Student: How does a binder grip a patch made largely of methionine, leucine, isoleucine and aromatic side chains, with a few charges among them?

Tutor: Nonpolar surfaces call for matching shapes, while any polar group that gets buried needs a partner. Here the patch belongs to a Paracoccaceae protein annotated as containing a putative pyridoxamine 5'-phosphate oxidase domain, and the binder is a nanobody. Every structure and outcome we discuss is computed, and none is confirmed by experiment.

Student: The target sequence is: MPPSLVRFLSRPVMIILGSVDATARPEIARAVGASVDPQTGVIELVVSRWQWPATIANIGASGRIAATFSRPADYETYQIKGRATWREAGAADHEIARAYCRDMLAALMELGMAPGLIAHWQSDRDLVVISLTPDQVFIQTPGPMAGQRIGGTA

The starting nanobody, our first reference, is: QVQLQESGGGLVQAGGSLRLSCAVSGSGLLPLLMGWYRQAPGKQREFVASITLSGKAYYRDSVKGRFTISRDNAKNTVYLQMNSLKPEDTAVYYCNAHIFDLGRASYPEEYWGQGTQVTVSS

Structure prediction before any mutation:
Amino acid sequence: MPPSLVRFLSRPVMIILGSVDATARPEIARAVGASVDPQTGVIELVVSRWQWPATIANIGASGRIAATFSRPADYETYQIKGRATWREAGAADHEIARAYCRDMLAALMELGMAPGLIAHWQSDRDLVVISLTPDQVFIQTPGPMAGQRIGGTA
Amino acid sequence: QVQLQESGGGLVQAGGSLRLSCAVSGSGLLPLLMGWYRQAPGKQREFVASITLSGKAYYRDSVKGRFTISRDNAKNTVYLQMNSLKPEDTAVYYCNAHIFDLGRASYPEEYWGQGTQVTVSS
């Protein structure tokens, strides 16, 4: 994984998760925390199973997830697809979620968003951690590079 | 219901100036990216300028130095100041916005205005 992508993922970015059930019906969820192991490239995503039970069930059945990460200030966006497993959250994972929600709120308020518009994603009930092992990374920032796979020529 | 409303188009002589505005209504959310595209008759729609939530601007090469994009987040409005207009700038100008709904699990959605005509005469 490129060092610039590791740095991007280590900051508060908006996180949308995509999964499908056995009939190919899509489910969309949000994560409330992320961390990246720079050695393995594995991304850990903190998610409320209470809020998003269908997404967790889909991961258990398919072993796959797509995660879209967007930086709010300039809309730099990447989509990362790969194999996924999940586990129960521990105390350290709860702290990651608290720090993410605090830091994301602060960033959005600095950019001028009203606090009442951004509070809905802060559930810490029944947290789990998704381990995403990337096998495809795409640039999704709007513009001429959108849809390009990272790791090819360029 | 999110709506983008352009205004400020019209007829102007070459060398003149116009200022386009586009207001976002139906949502209190600030777009992550706003921009302007244009389409002349018989041609494909082309990028003109865009501006990020933090205020960084990007321009098509042929308008750099003549056009300035800006945004007023308090009014949820984007502007395009067009100076030194040329007949080849004649087109319908479309406002574009990418809005991320923080209250729902959804991907950012792209919205378009209905367009405003800019005509530059010789």

Numbering runs sequentially along each chain, without an antibody scheme. What does F100G do in the nanobody's CDR3?

Tutor: Phe100 rests against target Met14, Ile16 and Arg30. Predicted affinity decreases sharply, and no reliable binding pose emerges. Glycine removes the side chain and loosens the backbone, and either effect could be responsible.

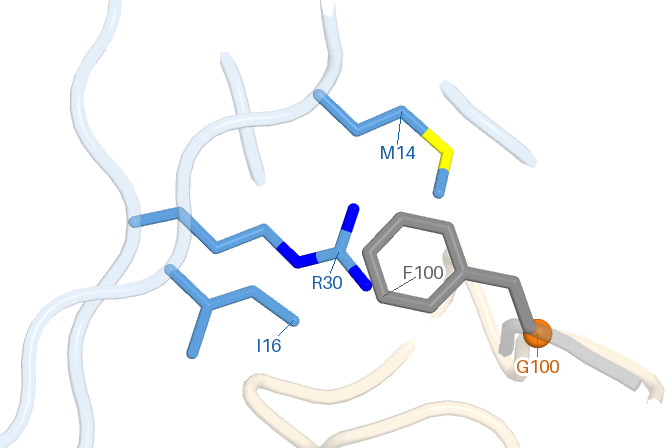
F100G near target Met14, Ile16 and Arg30, with the old side chain gray, the new one orange and target residues blue. The close-ups each come from a single predicted structure, whose polar contacts are dashed; the discussion ignores those that don't recur across predictions.

Student: And Y107N, in the same loop?

Tutor: Tyr107 lies on the target's strand residues Ile16, Ile28 and Thr68. The calculation disfavors the substitution. Asparagine only grazes the isoleucines, and a small polar amide is probably a poor cover for them.

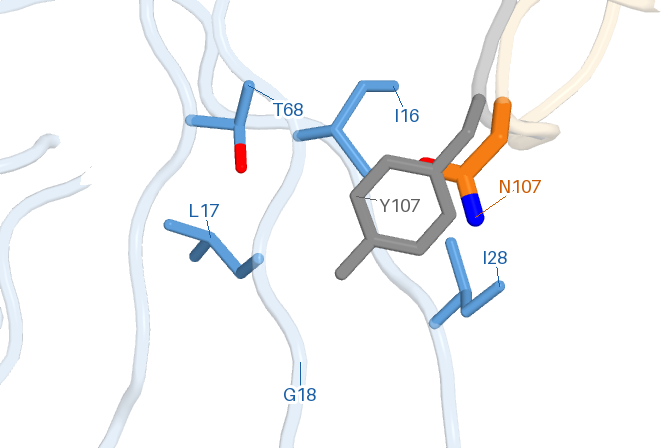
Y107N with target Ile16, Leu17, Gly18, Ile28 and Thr68.

Student: What about S54N in CDR2?

Tutor: Ser54 hydrogen-bonds to the backbone of target Ala73 through both its main chain and its side chain. Predicted affinity hardly moves. Asparagine keeps the main-chain bond, while the side-chain bond and one from binder Thr52 disappear, suggesting that those are dispensable.

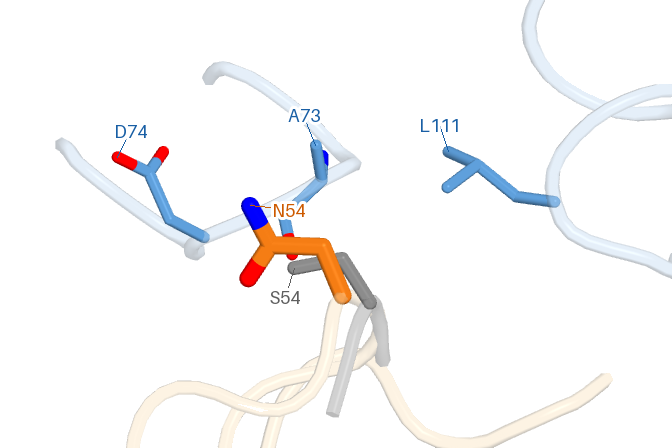
S54N beside target Ala73, Asp74 and Leu111.

Student: How does L32V fare in CDR1?

Tutor: Leu32 nestles among target Met14, Pro72 and Tyr75. Valine is predicted to diminish binding greatly, leaving no dependable pose to inspect. It is shorter and branches nearer the backbone, so it may fail to reach into that space.

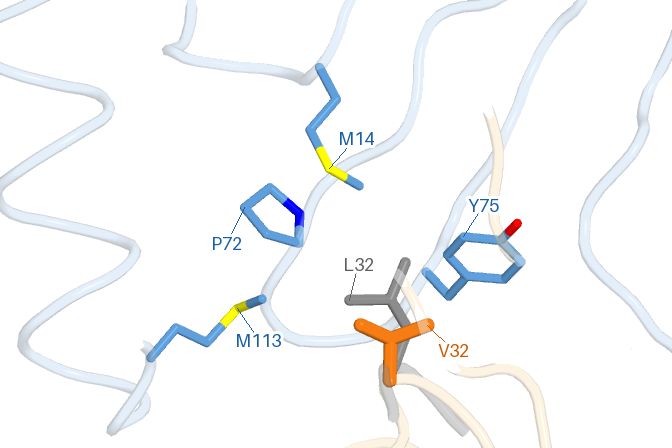
L32V among target Met14, Pro72, Tyr75 and Met113.

Student: What happens with L30F nearby?

Tutor: Leu30 touches target Gly112 and Met113. Predicted affinity increases, and this design becomes the reference. The ring reaches target Met14, Pro72, Leu108, Met113 and Leu117, and binder Leu53 gains contacts too. Phenylalanine seems to fill a nonpolar hollow that leucine only borders.

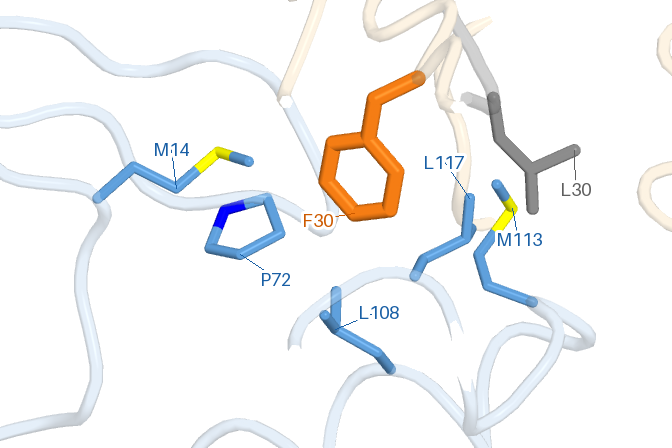
L30F with target Met14, Pro72, Leu108, Met113 and Leu117, the old binder overlaid on the new pose.

Student: And T52P in CDR2?

Tutor: Thr52 contacts target Asp74 and hydrogen-bonds to the Ala73 backbone. Proline is disfavored by the calculation. It still meets Asp74 but loses the bond. Since S54N sheds that bond harmlessly, proline's constraint on the loop is the likelier cause.

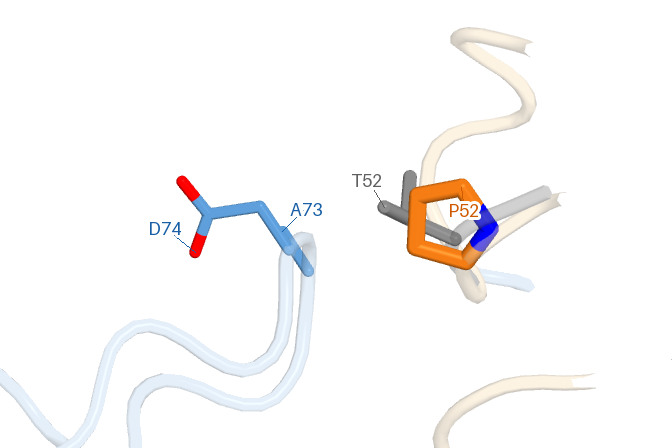
T52P next to target Ala73 and Asp74.

Student: What does P108M do in CDR3?

Tutor: Pro108 sits against target Tyr75. Predicted affinity decreases steeply. Methionine adds contact with target Met14, but the nanobody shifts, Phe30 leaves Met14, and Leu53 loses its backbone bond to target Ala73. Proline may hold the loop in a shape that suits the rest of the interface.

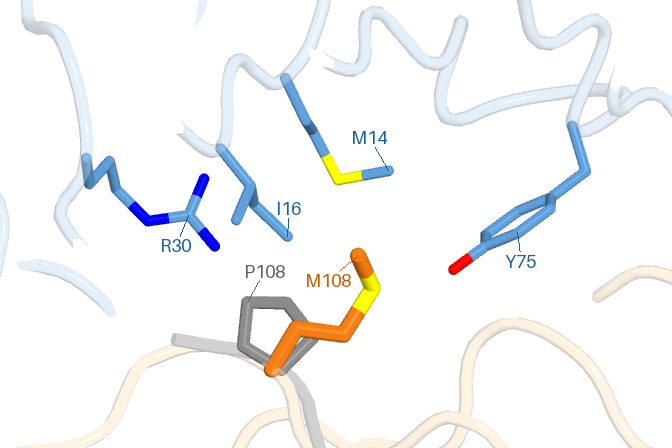
P108M with target Met14, Ile16, Arg30 and Tyr75, the old binder overlaid on the new pose.

Student: How about S54D?

Tutor: The reference still has Ser54 bonded to target Ala73. Aspartate is predicted to boost binding and is carried forward alongside L30F. It keeps the main-chain bond and loses the same bonds as asparagine, so contacts don't explain the gain. Charge may matter, although the nearby target Asp74 is also negative.

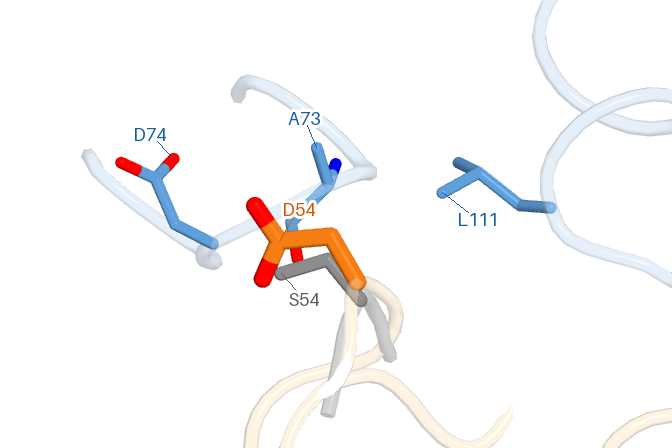
S54D beside target Ala73, Asp74 and Leu111.

Student: What follows from F100V?

Tutor: Phe100 now touches target Met14, Ile16 and Trp121. The calculation rates the design about level with the reference, which stays. Valine keeps only Met14, so the full ring apparently isn't required.

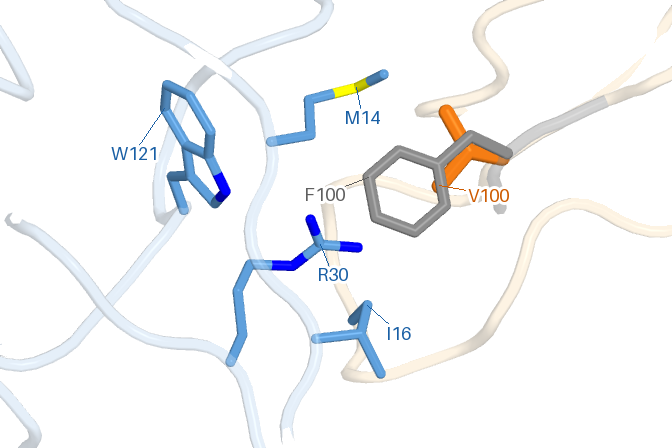
F100V near target Met14, Ile16, Arg30 and Trp121.

Student: And G28A in CDR1?

Tutor: Gly28 merely brushes target Leu117. Alanine is favored by the calculation and joins the reference. It meets His120 on a target helix, as binder Leu102 now does too. The methyl group probably adds a little packing and may steady the loop.

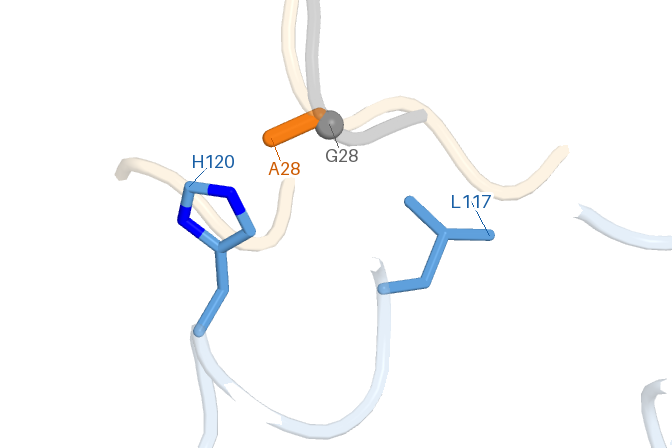
G28A with target Leu117 and His120.

Student: What about G103L in CDR3?

Tutor: Gly103 has no lasting contact with the target. Predicted affinity is essentially unchanged, so glycine stays. Leucine only skims target His120, and presumably buries too little surface to help.

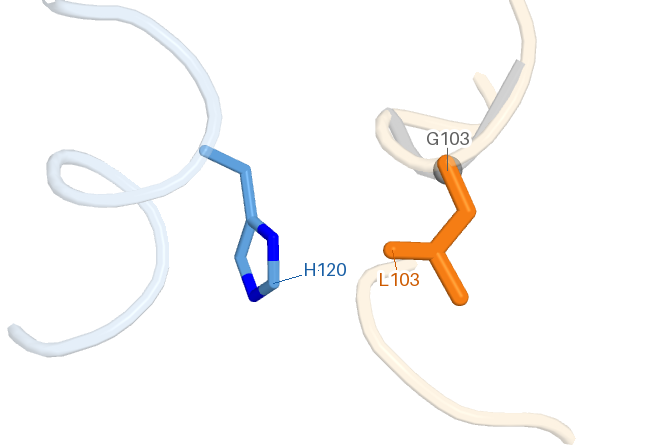
G103L near target His120.

Student: How does F100L compare?

Tutor: In this reference Phe100 lies on target Met14 and Ile16. Leucine is predicted to diminish binding severely. It finds no stable contact, the pose moves, and binder Phe30 and Ala28 lose target Met14 and His120 respectively. Because the smaller valine is tolerated, albeit in an earlier reference, size alone can't explain this. Shape may be what counts.

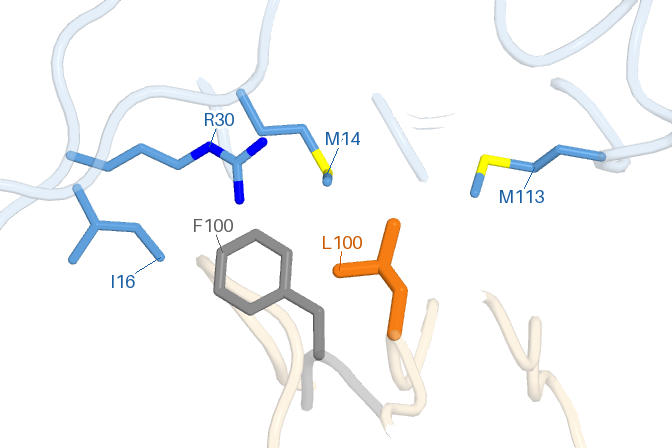
F100L with target Met14, Ile16, Arg30 and Met113.

Student: What does T52P do in the current reference?

Tutor: Thr52 now just leans on target Asp74, without the hydrogen bond. Predicted affinity decreases markedly. Proline retains Asp74, but binder Leu53 loses target Pro72, and framework Asn73 loses target Gly112 and Met113. With no bond left to lose, this again suggests a backbone effect.

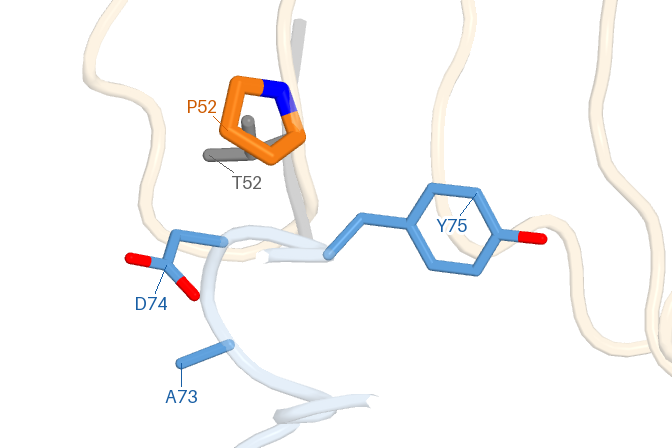
T52P beside target Ala73, Asp74 and Tyr75.

Student: And F30L, restoring the original residue?

Tutor: Phe30 is surrounded by target Met14, Pro72, Leu108, Met113 and Trp121. The calculation strongly disfavors the reversal. Leucine reaches only Gly112 and Met113, and binder Ala28 and Leu53 lose contacts as well. The ring appears to help seat its neighbors.

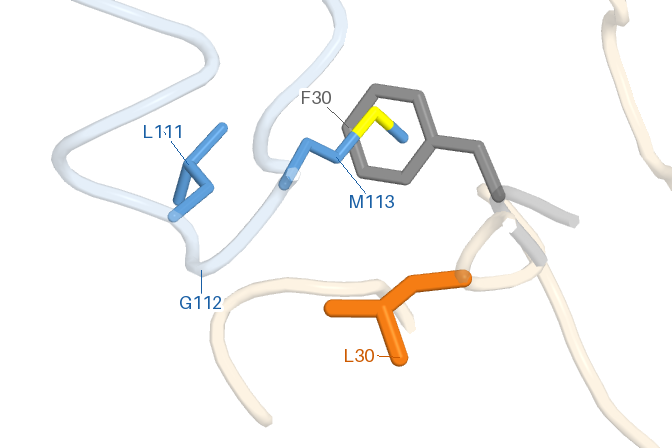
F30L with target Leu111, Gly112 and Met113, the old binder overlaid on the new pose.

Student: What about L29F next door?

Tutor: Leu29 lightly touches target Met113 and Leu117. Predicted binding stays much the same, and leucine is retained. The ring only grazes Leu117, probably because this position lies at the rim with no hollow to fill.

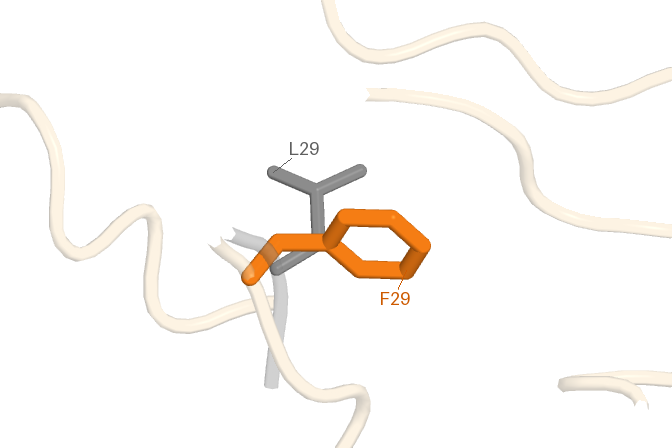
L29F, with no target residue close enough to be drawn.

Student: How does F100Y fare?

Tutor: Phe100 still covers target Met14 and Ile16. The calculation has no real preference, so the reference stands. Tyrosine keeps both contacts and also reaches target Arg30 and Trp121. There seems to be room for the hydroxyl, but added contacts need not mean added predicted affinity.

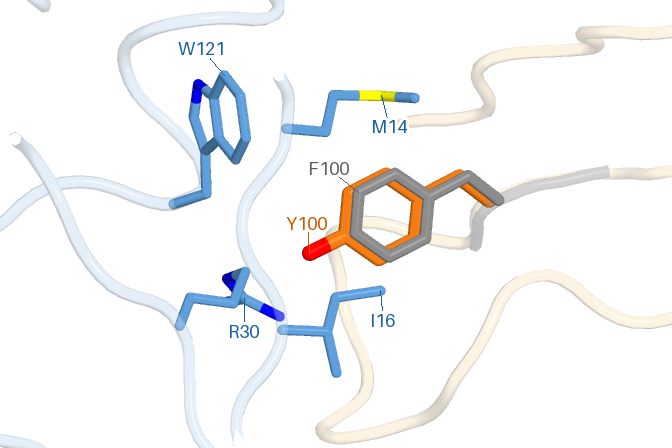
F100Y among target Met14, Ile16, Arg30 and Trp121.

Student: And R104P in CDR3?

Tutor: The backbone of binder Arg104 hydrogen-bonds to target Arg30. A large decrease in affinity is predicted. Proline makes no persistent contact, the pose changes, and binder Leu102 also loses its backbone bond to Arg30. Proline's ring may bend the loop away from the arrangement those bonds need.

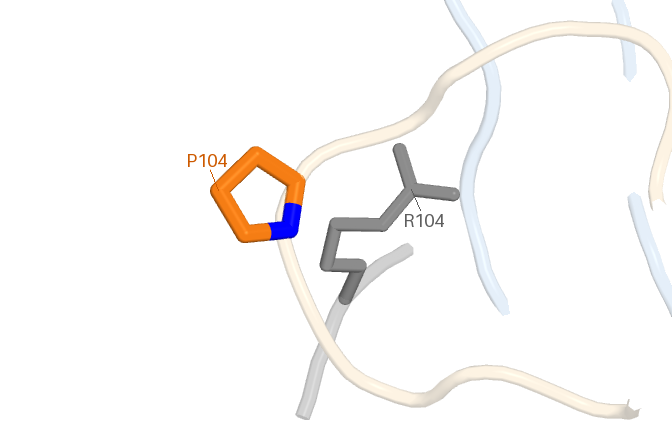
R104P, with the old binder overlaid on the new pose and no target residue close enough to be drawn.

Student: What does S106V do?

Tutor: Ser106 makes only glancing contact with target Ile16 and Ile28. Valine is heavily disfavored by the calculation. It meets target Trp52 and Trp121 and forms a backbone bond to Arg30, but in a shifted pose where binder Ala28, Phe30 and Leu53 each lose a contact. The branched side chain may not fit the original arrangement.

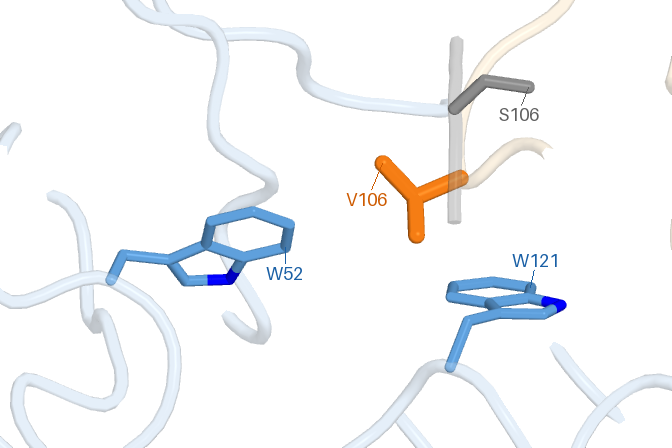
S106V with target Trp52 and Trp121, the old binder overlaid on the new pose.

Student: Which design comes out best overall?

Tutor: The one carrying G28A/L30F/S54D. Its predicted affinity is far above the starting nanobody's, and its interface is modelled with confidence. Its sequence is: QVQLQESGGGLVQAGGSLRLSCAVSGSALFPLLMGWYRQAPGKQREFVASITLDGKAYYRDSVKGRFTISRDNAKNTVYLQMNSLKPEDTAVYYCNAHIFDLGRASYPEEYWGQGTQVTVSS

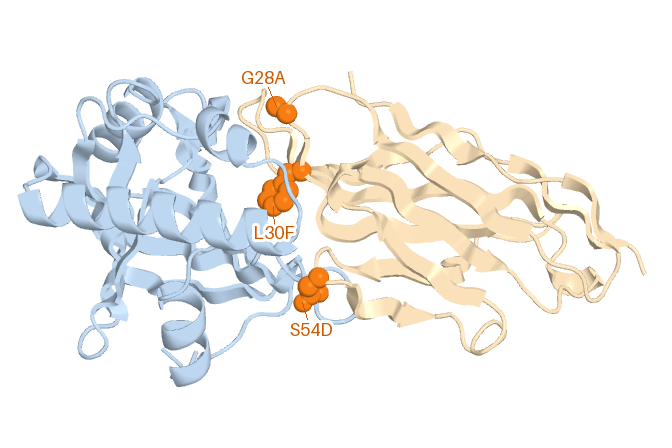
The whole final complex, with the target pale blue, the binder pale orange and the side chains that differ from the start as orange spheres.

Student: So what does this target want from a binder?

Tutor: The predictions favor nonpolar side chains of the right shape. In CDR1, that means phenylalanine at 30 in the hollow around target Met14, Pro72 and Met113, leucine at 32 against Met14 and Tyr75, and alanine at 28 beside His120. In CDR3, they favor tyrosine at 107 over the target's isoleucines and proline at 108 against Tyr75. Position 100 accepts phenylalanine, tyrosine or valine near target Met14, but not glycine or leucine.

The modelled hydrogen bonds rely mostly on backbone: binder Leu53 and Asp54 pair with target Ala73, and binder Leu102 and Arg104 with target Arg30. Aspartate is preferred at 54, for uncertain reasons.

Extra bulk at 29 or 103 brings no predicted gain. The calculations argue against proline at 52 or 104, and against valine at 106 or methionine at 108, whose new contacts come with a shifted pose and the loss of established ones.